# Changes to a minibinder against a bS18-alanine N-acetyltransferase

The target was [ribosomal protein bS18]-alanine N-acetyltransferase from Chloroflexota.

Target sequence: MSMEIRRMTLEDLPAVIELDKLSFSLPWPERSFRFELTDNPASRCWVAEMDGRIVGMLVAWMLVDEAHIATLATHPDHRRQGIARKLLEHALRYMSREGAISSFLEVRESNAAAREMYRKFGYEETGRRKRYYKDTGEDAILMTLNGLDRYNT

Starting minibinder: SFLERAIEALERDPSPEGREKREILEEVRDAISRGEFARGGWEAFFAEFLSNNPEAARVIAEANELLRQ

A model of the two together, with the target as the first chain:
């Protein structure tokens, strides 16, 4: 049994779309993932593959010196196996080598597990958007990681 | 932020083209502030919005290049 983190390809889309539907109440439409892979030069997309199956994915954008984490998901059957942590570490190292000095993300206030993981990476809560998520009415927590050059090893 | 830096840089371009680009970026910023998106803030908005708005995607790519200079 081995896990590999690699760049996402168009051949991965059926599995990525399935993972997204399993992970989120408001999944992205297929055209959004396709756009990231074919038409967005700022996009950086990865998958985690285990035993020939996609068990995680991450989409990020590299905007000048800012690394924005747009989405990050792990298959429900593989949670708490460190897949999300490994995907995020891989992405941050890659984008740090490309010149990112900071990273930004937004997370639901209620998602305690994700917020704890991001804090362990060194993200700090730097803002809040009240009643941001329309499905639940909950706040978004804005988190920032500075000093990404530490991942340039 | 990237959007604020890009908007500020474009404020120095008095041409009609520069004004149009700035207005597009301001609309993106404002929509991110107001909007609910699938599961995230303005990063998820980029994925949903940009796939349906290629002109905005082009302006963002151009601003990205400009600010990297």
């Amino acid at each position: 049994m081995s896990m590999e983190i690699r760049r996402m390809t168009l051949e991965d889309l059926p599995a990525v779309i399935e993972l997204d539907k399993l992970s989120f109440s408001l999944p992205w439409p297929e055209r959004s993932f396709r756009f990231e892979l074919t038409d967005n030069p700022a996009s950086r997309c990865w998958v985690a593959e285990m035993d020939g199956r996609i068990v995680g994915m991450l989409v990020a954008w590299m905007l000048v010196d800012e690394a924005h984490i747009a989405t990050l998901a792990t298959h429900p059957d593989h949670r708490r196996q460190g897949i999300a942590r490994k995907l995020l570490e891989h992405a941050l190292r890659y984008m740090s080598r490309e010149g990112a000095i900071s990273s930004f993300l937004e997370v639901r206030e209620s998602n305690a597990a994700a917020r704890e993981m991001y804090r362990k990476f060194g993200y700090e809560e730097t803002g809040r958007r009240k009643r941001y998520y329309k499905d639940t009415g909950e706040d978004a927590i804005l988190m920032t990681l500075n000093g990404l050059d530490r991942y340039n090893t | 932020s990237f959007l604020e830096r890009a908007i500020e840089a474009l404020e120095r371009d008095p041409s009609p083209e520069g004004r149009e680009k700035r207005e597009i970026l301001e609309e993106v910023r404002d929509a991110i502030s107001r909007g609910e998106f699938a599961r995230g803030g303005w990063e998820a908005f980029f994925a949903e919005f940009l796939s349906n708005n290629p002109e905005a995607a082009r302006v963002i790519a151009e601003a990205n290049e400009l600010l990297r200079q």

All structures and outcomes here were computational predictions, and none was checked by experiment.

## 1. R5N/G40A/E48K

In the starting design, the first baseline, binder Arg5 formed salt bridges with target Asp65 and Glu66, while binder Gly40 and Glu48 only grazed the surface. R5N/G40A/E48K scored far below it and was dropped. The variant could not be placed reliably, but asparagine lacks the charge to pair with that acidic patch, which may have contributed.

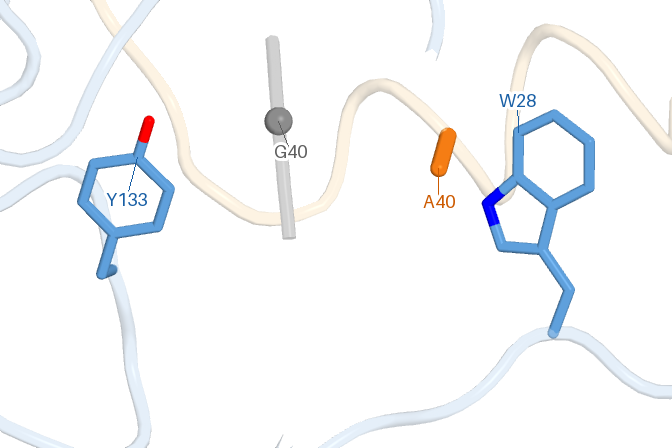
G40A overlaid on the baseline pose near target Trp28 and Tyr133, with the old residue gray, the new one orange and target residues blue. In every panel, a dashed line is a polar contact in that particular model; the text counts only contacts that most of the models share.

## 2. E36M/R39M/A57M

E36M/R39M/A57M replaced Glu36, which brushed target Lys134, and Ala57, which lay against target Phe35. It also removed the loop residue Arg39, which paired with target Asp20, hydrogen-bonded to Thr71 and rested on Phe24 and Trp28. The variant ranked worse and was set aside. Its position was uncertain, though methionine could plausibly have mimicked only the greasy stem of arginine.

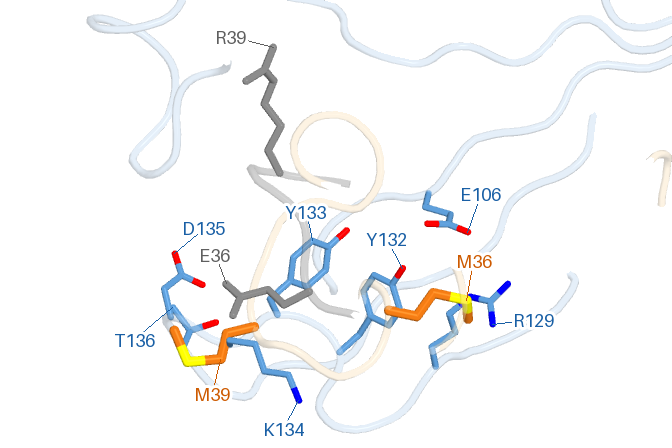
R39M and E36M overlaid on the baseline pose, with target Glu106, Arg129 and Tyr132 through Thr136.

## 3. F46M/N52R/L67N

Before F46M/N52R/L67N, binder Phe46 leaned on target Trp61, Asn52 hydrogen-bonded to target Arg31, and Leu67 touched target Val64. These changes were expected to hurt, so the baseline stood. No dependable complex emerged, and repulsion between the new arginine and target Arg31 was only one possible cause.

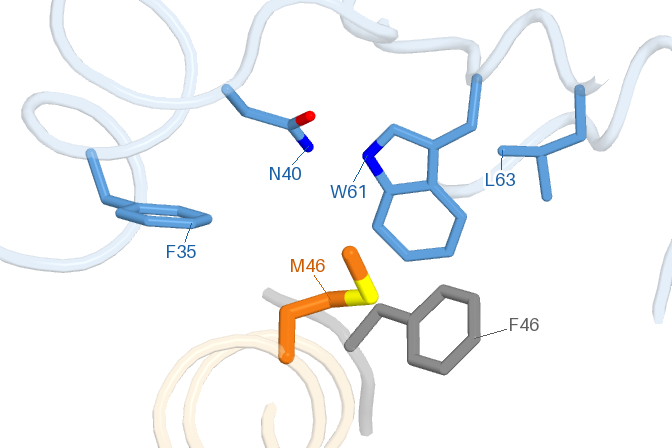
F46M among target Phe35, Asn40, Trp61 and Leu63.

## 4. S1R/A38L/S51M

S1R/A38L/S51M enlarged three small binder residues: Ser1 skimmed target Glu66, Ala38 met target Leu26, and Ser51 sat against target Phe35. The result was inferior by the score and was not kept. Crowding was conceivable, but there was no trustworthy arrangement in which to check it.

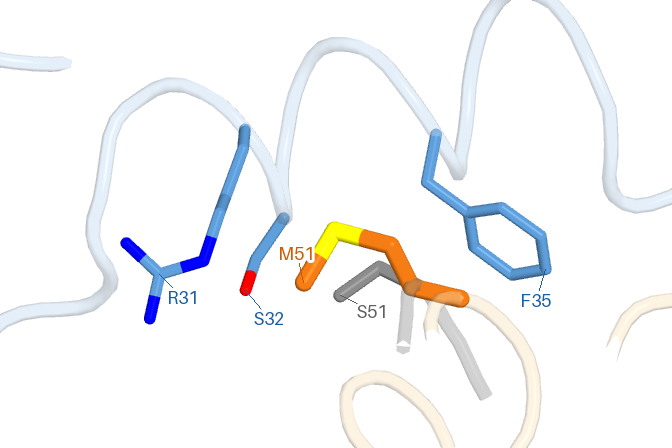
S51M beside target Arg31, Ser32 and Phe35.

## 5. F2L/F46E/A61R

Binder Phe2 covered target Leu63 and Val64 and made a backbone hydrogen bond to Glu66. F2L/F46E/A61R altered it along with Phe46, on target Trp61, and Ala61, at the edge of target Pro41. The combination was predicted to be severely damaging and was discarded. The binding mode was unresolved, but a carboxylate against tryptophan seemed a likely liability, since burying a charge is costly.

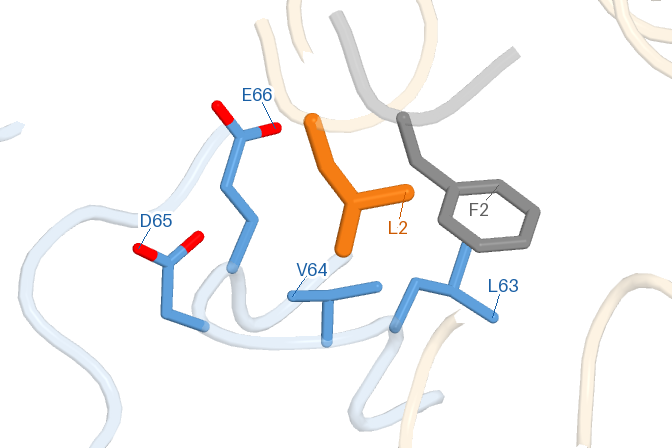
F2L with target Leu63 through Glu66.

## 6. F2M/E36V/A61E

F2M/E36V/A61E again replaced the ring over target Leu63 and Val64, together with two residues that scarcely reached target Lys134 and Pro41. It scored below the starting design, which remained the baseline. Without a credible placement, the contacts offered no explanation.

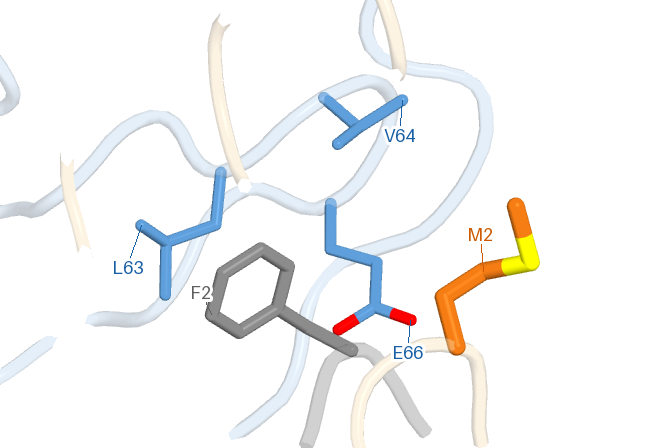
F2M overlaid on the baseline pose beside target Leu63, Val64 and Glu66.

## 7. F46L/I60F/N64L

F46L/I60F/N64L involved the binder's third and fourth helices. Phe46 lay on target Trp61, Ile60 hardly reached target Leu63, and Asn64 touched that leucine while hydrogen-bonding to the target backbone at Met62 and Val64. The variant ranked far better and became the baseline.

Leu46 kept the contact with target Trp61, Phe60 joined it there, and Leu64 settled against target Pro41, Ala42 and Leu63. Elsewhere, binder Phe37 gained a main-chain hydrogen bond with target Lys134, and Trp42 a hydrogen bond to target Glu106, although a few other contacts lapsed. Fuller coverage of a hydrophobic patch probably outweighed the lost hydrogen bonds, but no single change could be credited.

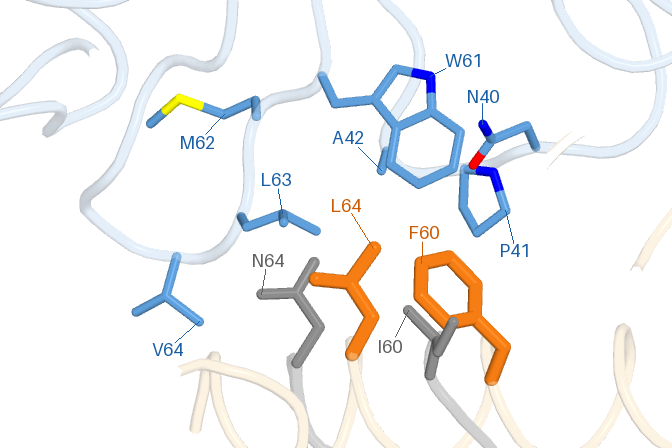
N64L and I60F with target Asn40 through Ala42 and Trp61 through Val64.

## 8. R39Q/E43Q/A47M

R39Q/E43Q/A47M replaced the arginine paired with target Asp20, a glutamate lying on target Trp61, His68 and Ala70 near the like-charged Glu106, and an alanine just reaching target Phe35. It scored far below the new baseline and was dropped.

Gln39 merely brushed target Pro27, and the main-chain bond to target Lys134 disappeared. Gln43 stayed on target Trp61 and Ala70, while Met47 spread across a surface including target Trp28 and Phe35. Losing the arginine's network probably cost more than added packing or reduced repulsion could repay.

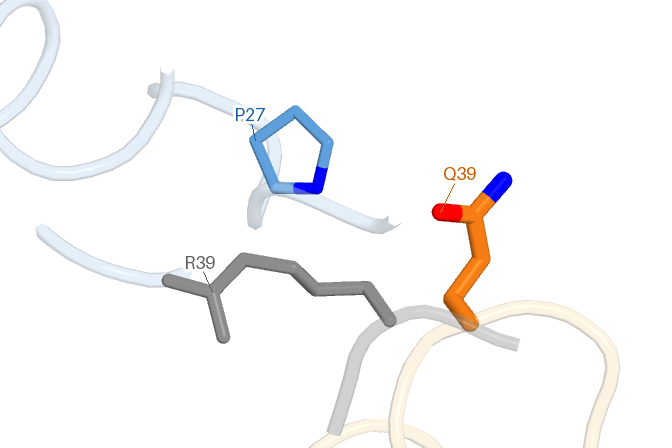
R39Q near target Pro27, with the baseline binder overlaid on the variant's pose.

## 9. F2Y/A38D/F60N

F2Y/A38D/F60N added polarity where the binder met target Leu63 and Val64, Lys134, and Trp61, respectively. The set was expected to hurt badly and was not adopted. No reliable geometry was obtained, though Asn60 would presumably have covered the hydrophobic patch less well than phenylalanine.

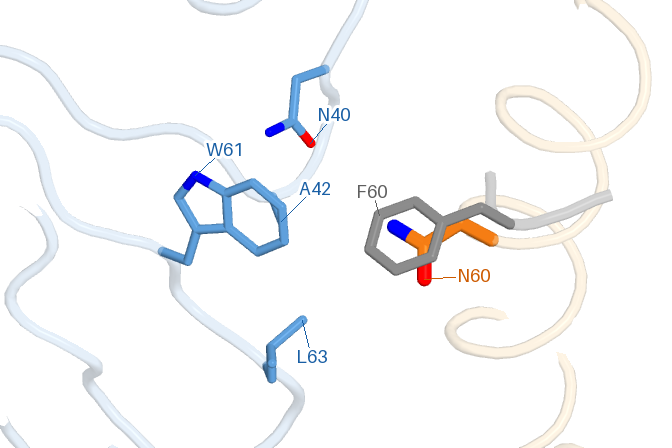
F60N overlaid on the baseline pose among target Asn40, Ala42, Trp61 and Leu63.

## 10. E11R/E43K/F49L

Of the residues altered in E11R/E43K/F49L, only Glu43 consistently touched the target, lying across its Trp61, His68 and Ala70 and close to its Glu106. The variant was superior by the score, and all three changes were carried forward.

Lys43 preserved that packing and formed a salt bridge with target Glu106. Lysine suited the site, offering a hydrocarbon stem to the rings and a positive tip to the acid. Turning repulsion into attraction was the likeliest explanation, although Arg11 and Leu49, neither in steady contact, could have acted through the binder's fold.

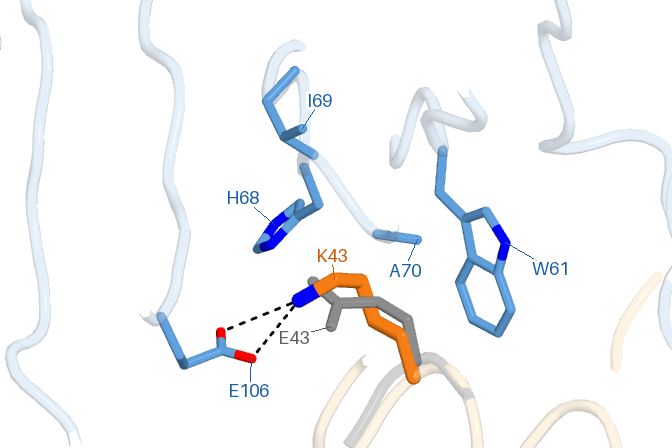
E43K with target Trp61, His68, Ile69, Ala70 and Glu106.

## 11. E36Q/K43T/L46I

Binder Glu36 now paired with target Lys134, Lys43 paired with target Glu106, and Leu46 rested on target Trp61. E36Q/K43T/L46I ranked far worse, leaving the baseline intact.

Both salt bridges vanished, and Thr43 touched only target Trp61. Ile46 retained its packing, and Gln36 found the backbone of target Arg131. Threonine was probably too short to stand in for lysine, besides being uncharged, though the other changes may have shared the blame.

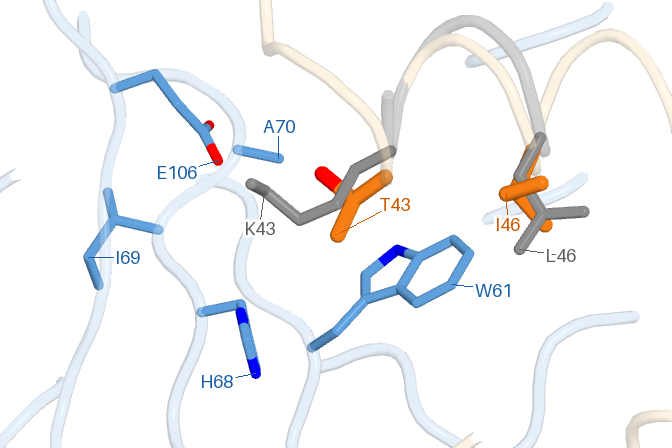
K43T and L46I with target Trp61, His68, Ala70 and Glu106.

## 12. L50M/A56V/E62D

L50M/A56V/E62D changed a leucine lying against target Phe35 and two fourth-helix residues without lasting target contacts. It was predicted to be advantageous and became the baseline.

Met50 remained on target Phe35, and Val56 and Asp62 stayed out of the interface. Binder Ile32 and Gly35 gained backbone hydrogen bonds to target Arg129, and Arg5 regained its salt bridge with target Glu66, while Ala61 left target Pro41. Flexible methionine may have let the binder settle differently, but the local contacts did not explain the gain.

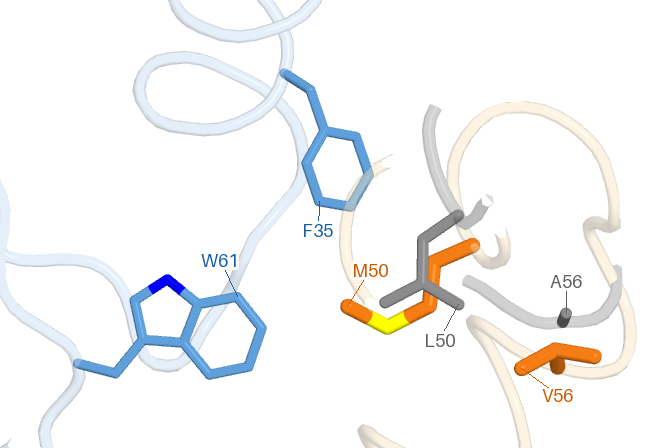
L50M and A56V with target Phe35 and Trp61.

## 13. F2K/A38I/A47Y

Going into F2K/A38I/A47Y, binder Phe2 covered target Leu63 and Val64, Ala38 skirted target Tyr133 and Lys134, and Ala47 nestled against target Phe35 and Trp61. The variant was greatly inferior by the score and was discarded. Its placement was doubtful; a charge on the nonpolar patch and a bulky ring in alanine's niche were both plausible causes.

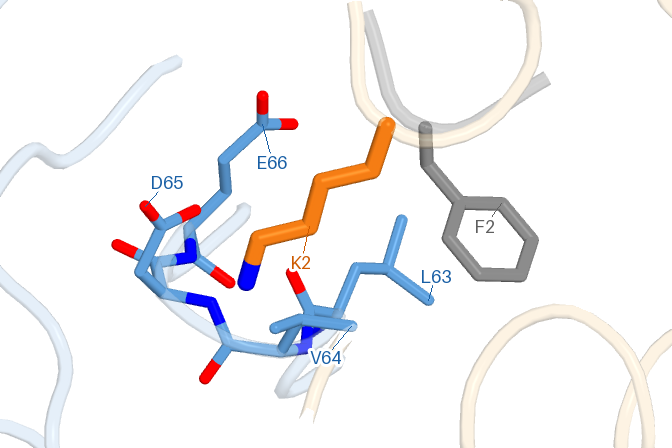
F2K overlaid on the baseline pose beside target Leu63 through Glu66.

## 14. F2Y/G40S/E48K

F2Y/G40S/E48K altered the same phenylalanine, a loop glycine grazing target Trp28, Ala70 and Glu106, and Glu48, by now paired with target Arg31. This variant scored far below the baseline and went no further. No convincing complex was predicted, but Lys48 might have repelled target Arg31. F2Y and E48K had each appeared in an earlier steep decline, though never alone.

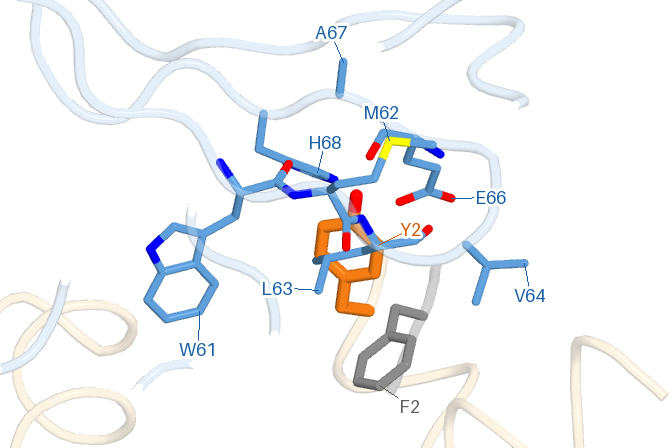
F2Y overlaid on the baseline pose with target Trp61 through Val64 and Glu66 through His68.

## 15. E36D/G40R/K43E

E36D/G40R/K43E shortened the glutamate now paired with target Arg131, enlarged the glycine near target Trp28, and reversed the charge facing target Glu106. Together the changes were expected to hurt, and none was retained.

Arg40 paired with target Asp20 and lay against Phe24, Leu26 and Trp28. However, Asp36 lost steady contact, Glu43 again faced a like charge, and binder Phe37 lost its main-chain bonds to target Tyr132 and Lys134. Those losses apparently outweighed the new arginine's contacts.

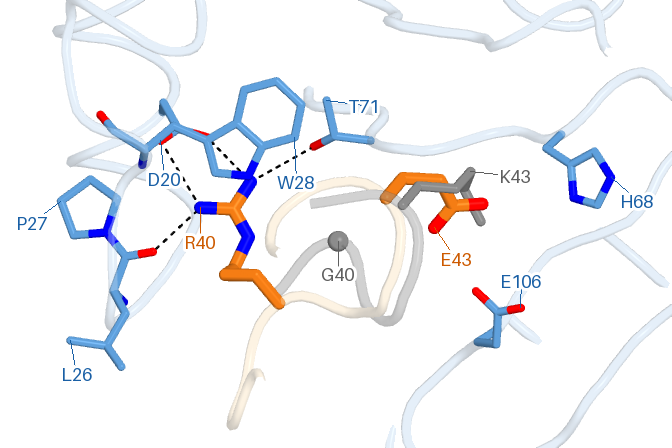
K43E and G40R with target Asp20, Leu26, Trp28, His68, Thr71 and Glu106.

## 16. S33T/F37I/A47E

Before S33T/F37I/A47E, binder Ser33 made a backbone hydrogen bond to target Arg129, Phe37 bonded to the main chain of target Tyr132 and Lys134, and Ala47 touched target Phe35 and Trp61. The variant ranked far worse and was dropped.

Ile37 still touched target Tyr132 but lacked the main-chain bonds, and the bonds to target Arg129 also disappeared. Glu47 hydrogen-bonded to target Ser32 but left Trp61. The beta-branched threonine and isoleucine may have distorted the binder's loop, and a charge beside target Phe35 may have added to the cost.

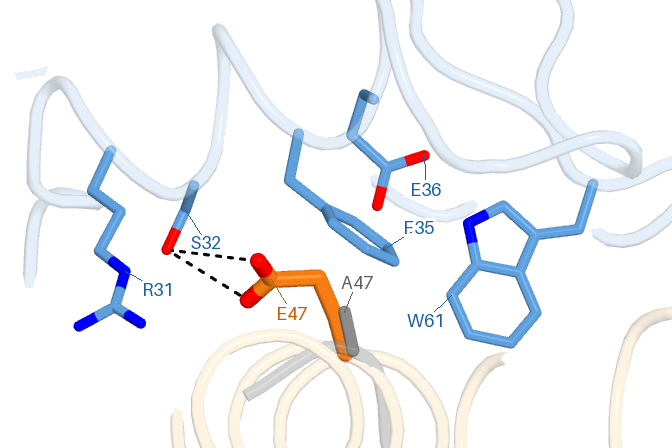
A47E among target Arg31, Ser32, Phe35, Glu36 and Trp61.

## The resulting design and what the target favored

Variant 12 was the best overall and ranked far better than the start, with a confidently predicted interface. It carried E11R/E43K/F46L/F49L/L50M/A56V/I60F/E62D/N64L.

Final sequence: SFLERAIEALRRDPSPEGREKREILEEVRDAISRGEFARGGWKAFLAELMSNNPEVARVFADALELLRQ

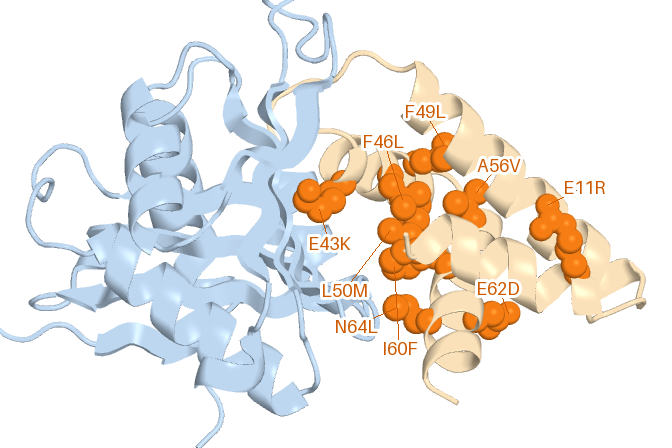
The whole final complex, with the target pale blue, the binder pale orange and side chains that differ from the start as orange spheres.

Because changes always came in groups, preferences at single positions remained inferences. The predictions favored hydrophobic coverage of target Pro41, Ala42, Trp61 and Leu63, supplied by binder Leu46, Phe60 and Leu64. Binder Phe2 extended that coverage to target Val64, while Met50 and the small Ala47 and Ser51 lay against target Phe35.

Around this core, the predictions favored complementary charges on long side chains, especially binder Lys43 against target Glu106 and binder Arg39 against target Asp20, each with its stem on aromatic residues. Binder Arg5 paired with target Asp65 and Glu66, Glu36 with target Arg131, and Glu48 with target Arg31. Binder Trp42 engaged target His68 and Glu106, and the binder backbone from Ile32 to Phe37 held target Arg129, Tyr132 and Lys134.

The predictions disfavored variants that replaced binder Phe2 or Arg39, put polar residues at 46 or 60, enlarged Ala47, shortened or reversed the charge of Lys43, or reversed that of Glu48. New side-chain contacts were best avoided when they came at the expense of the loop's main-chain hydrogen bonds.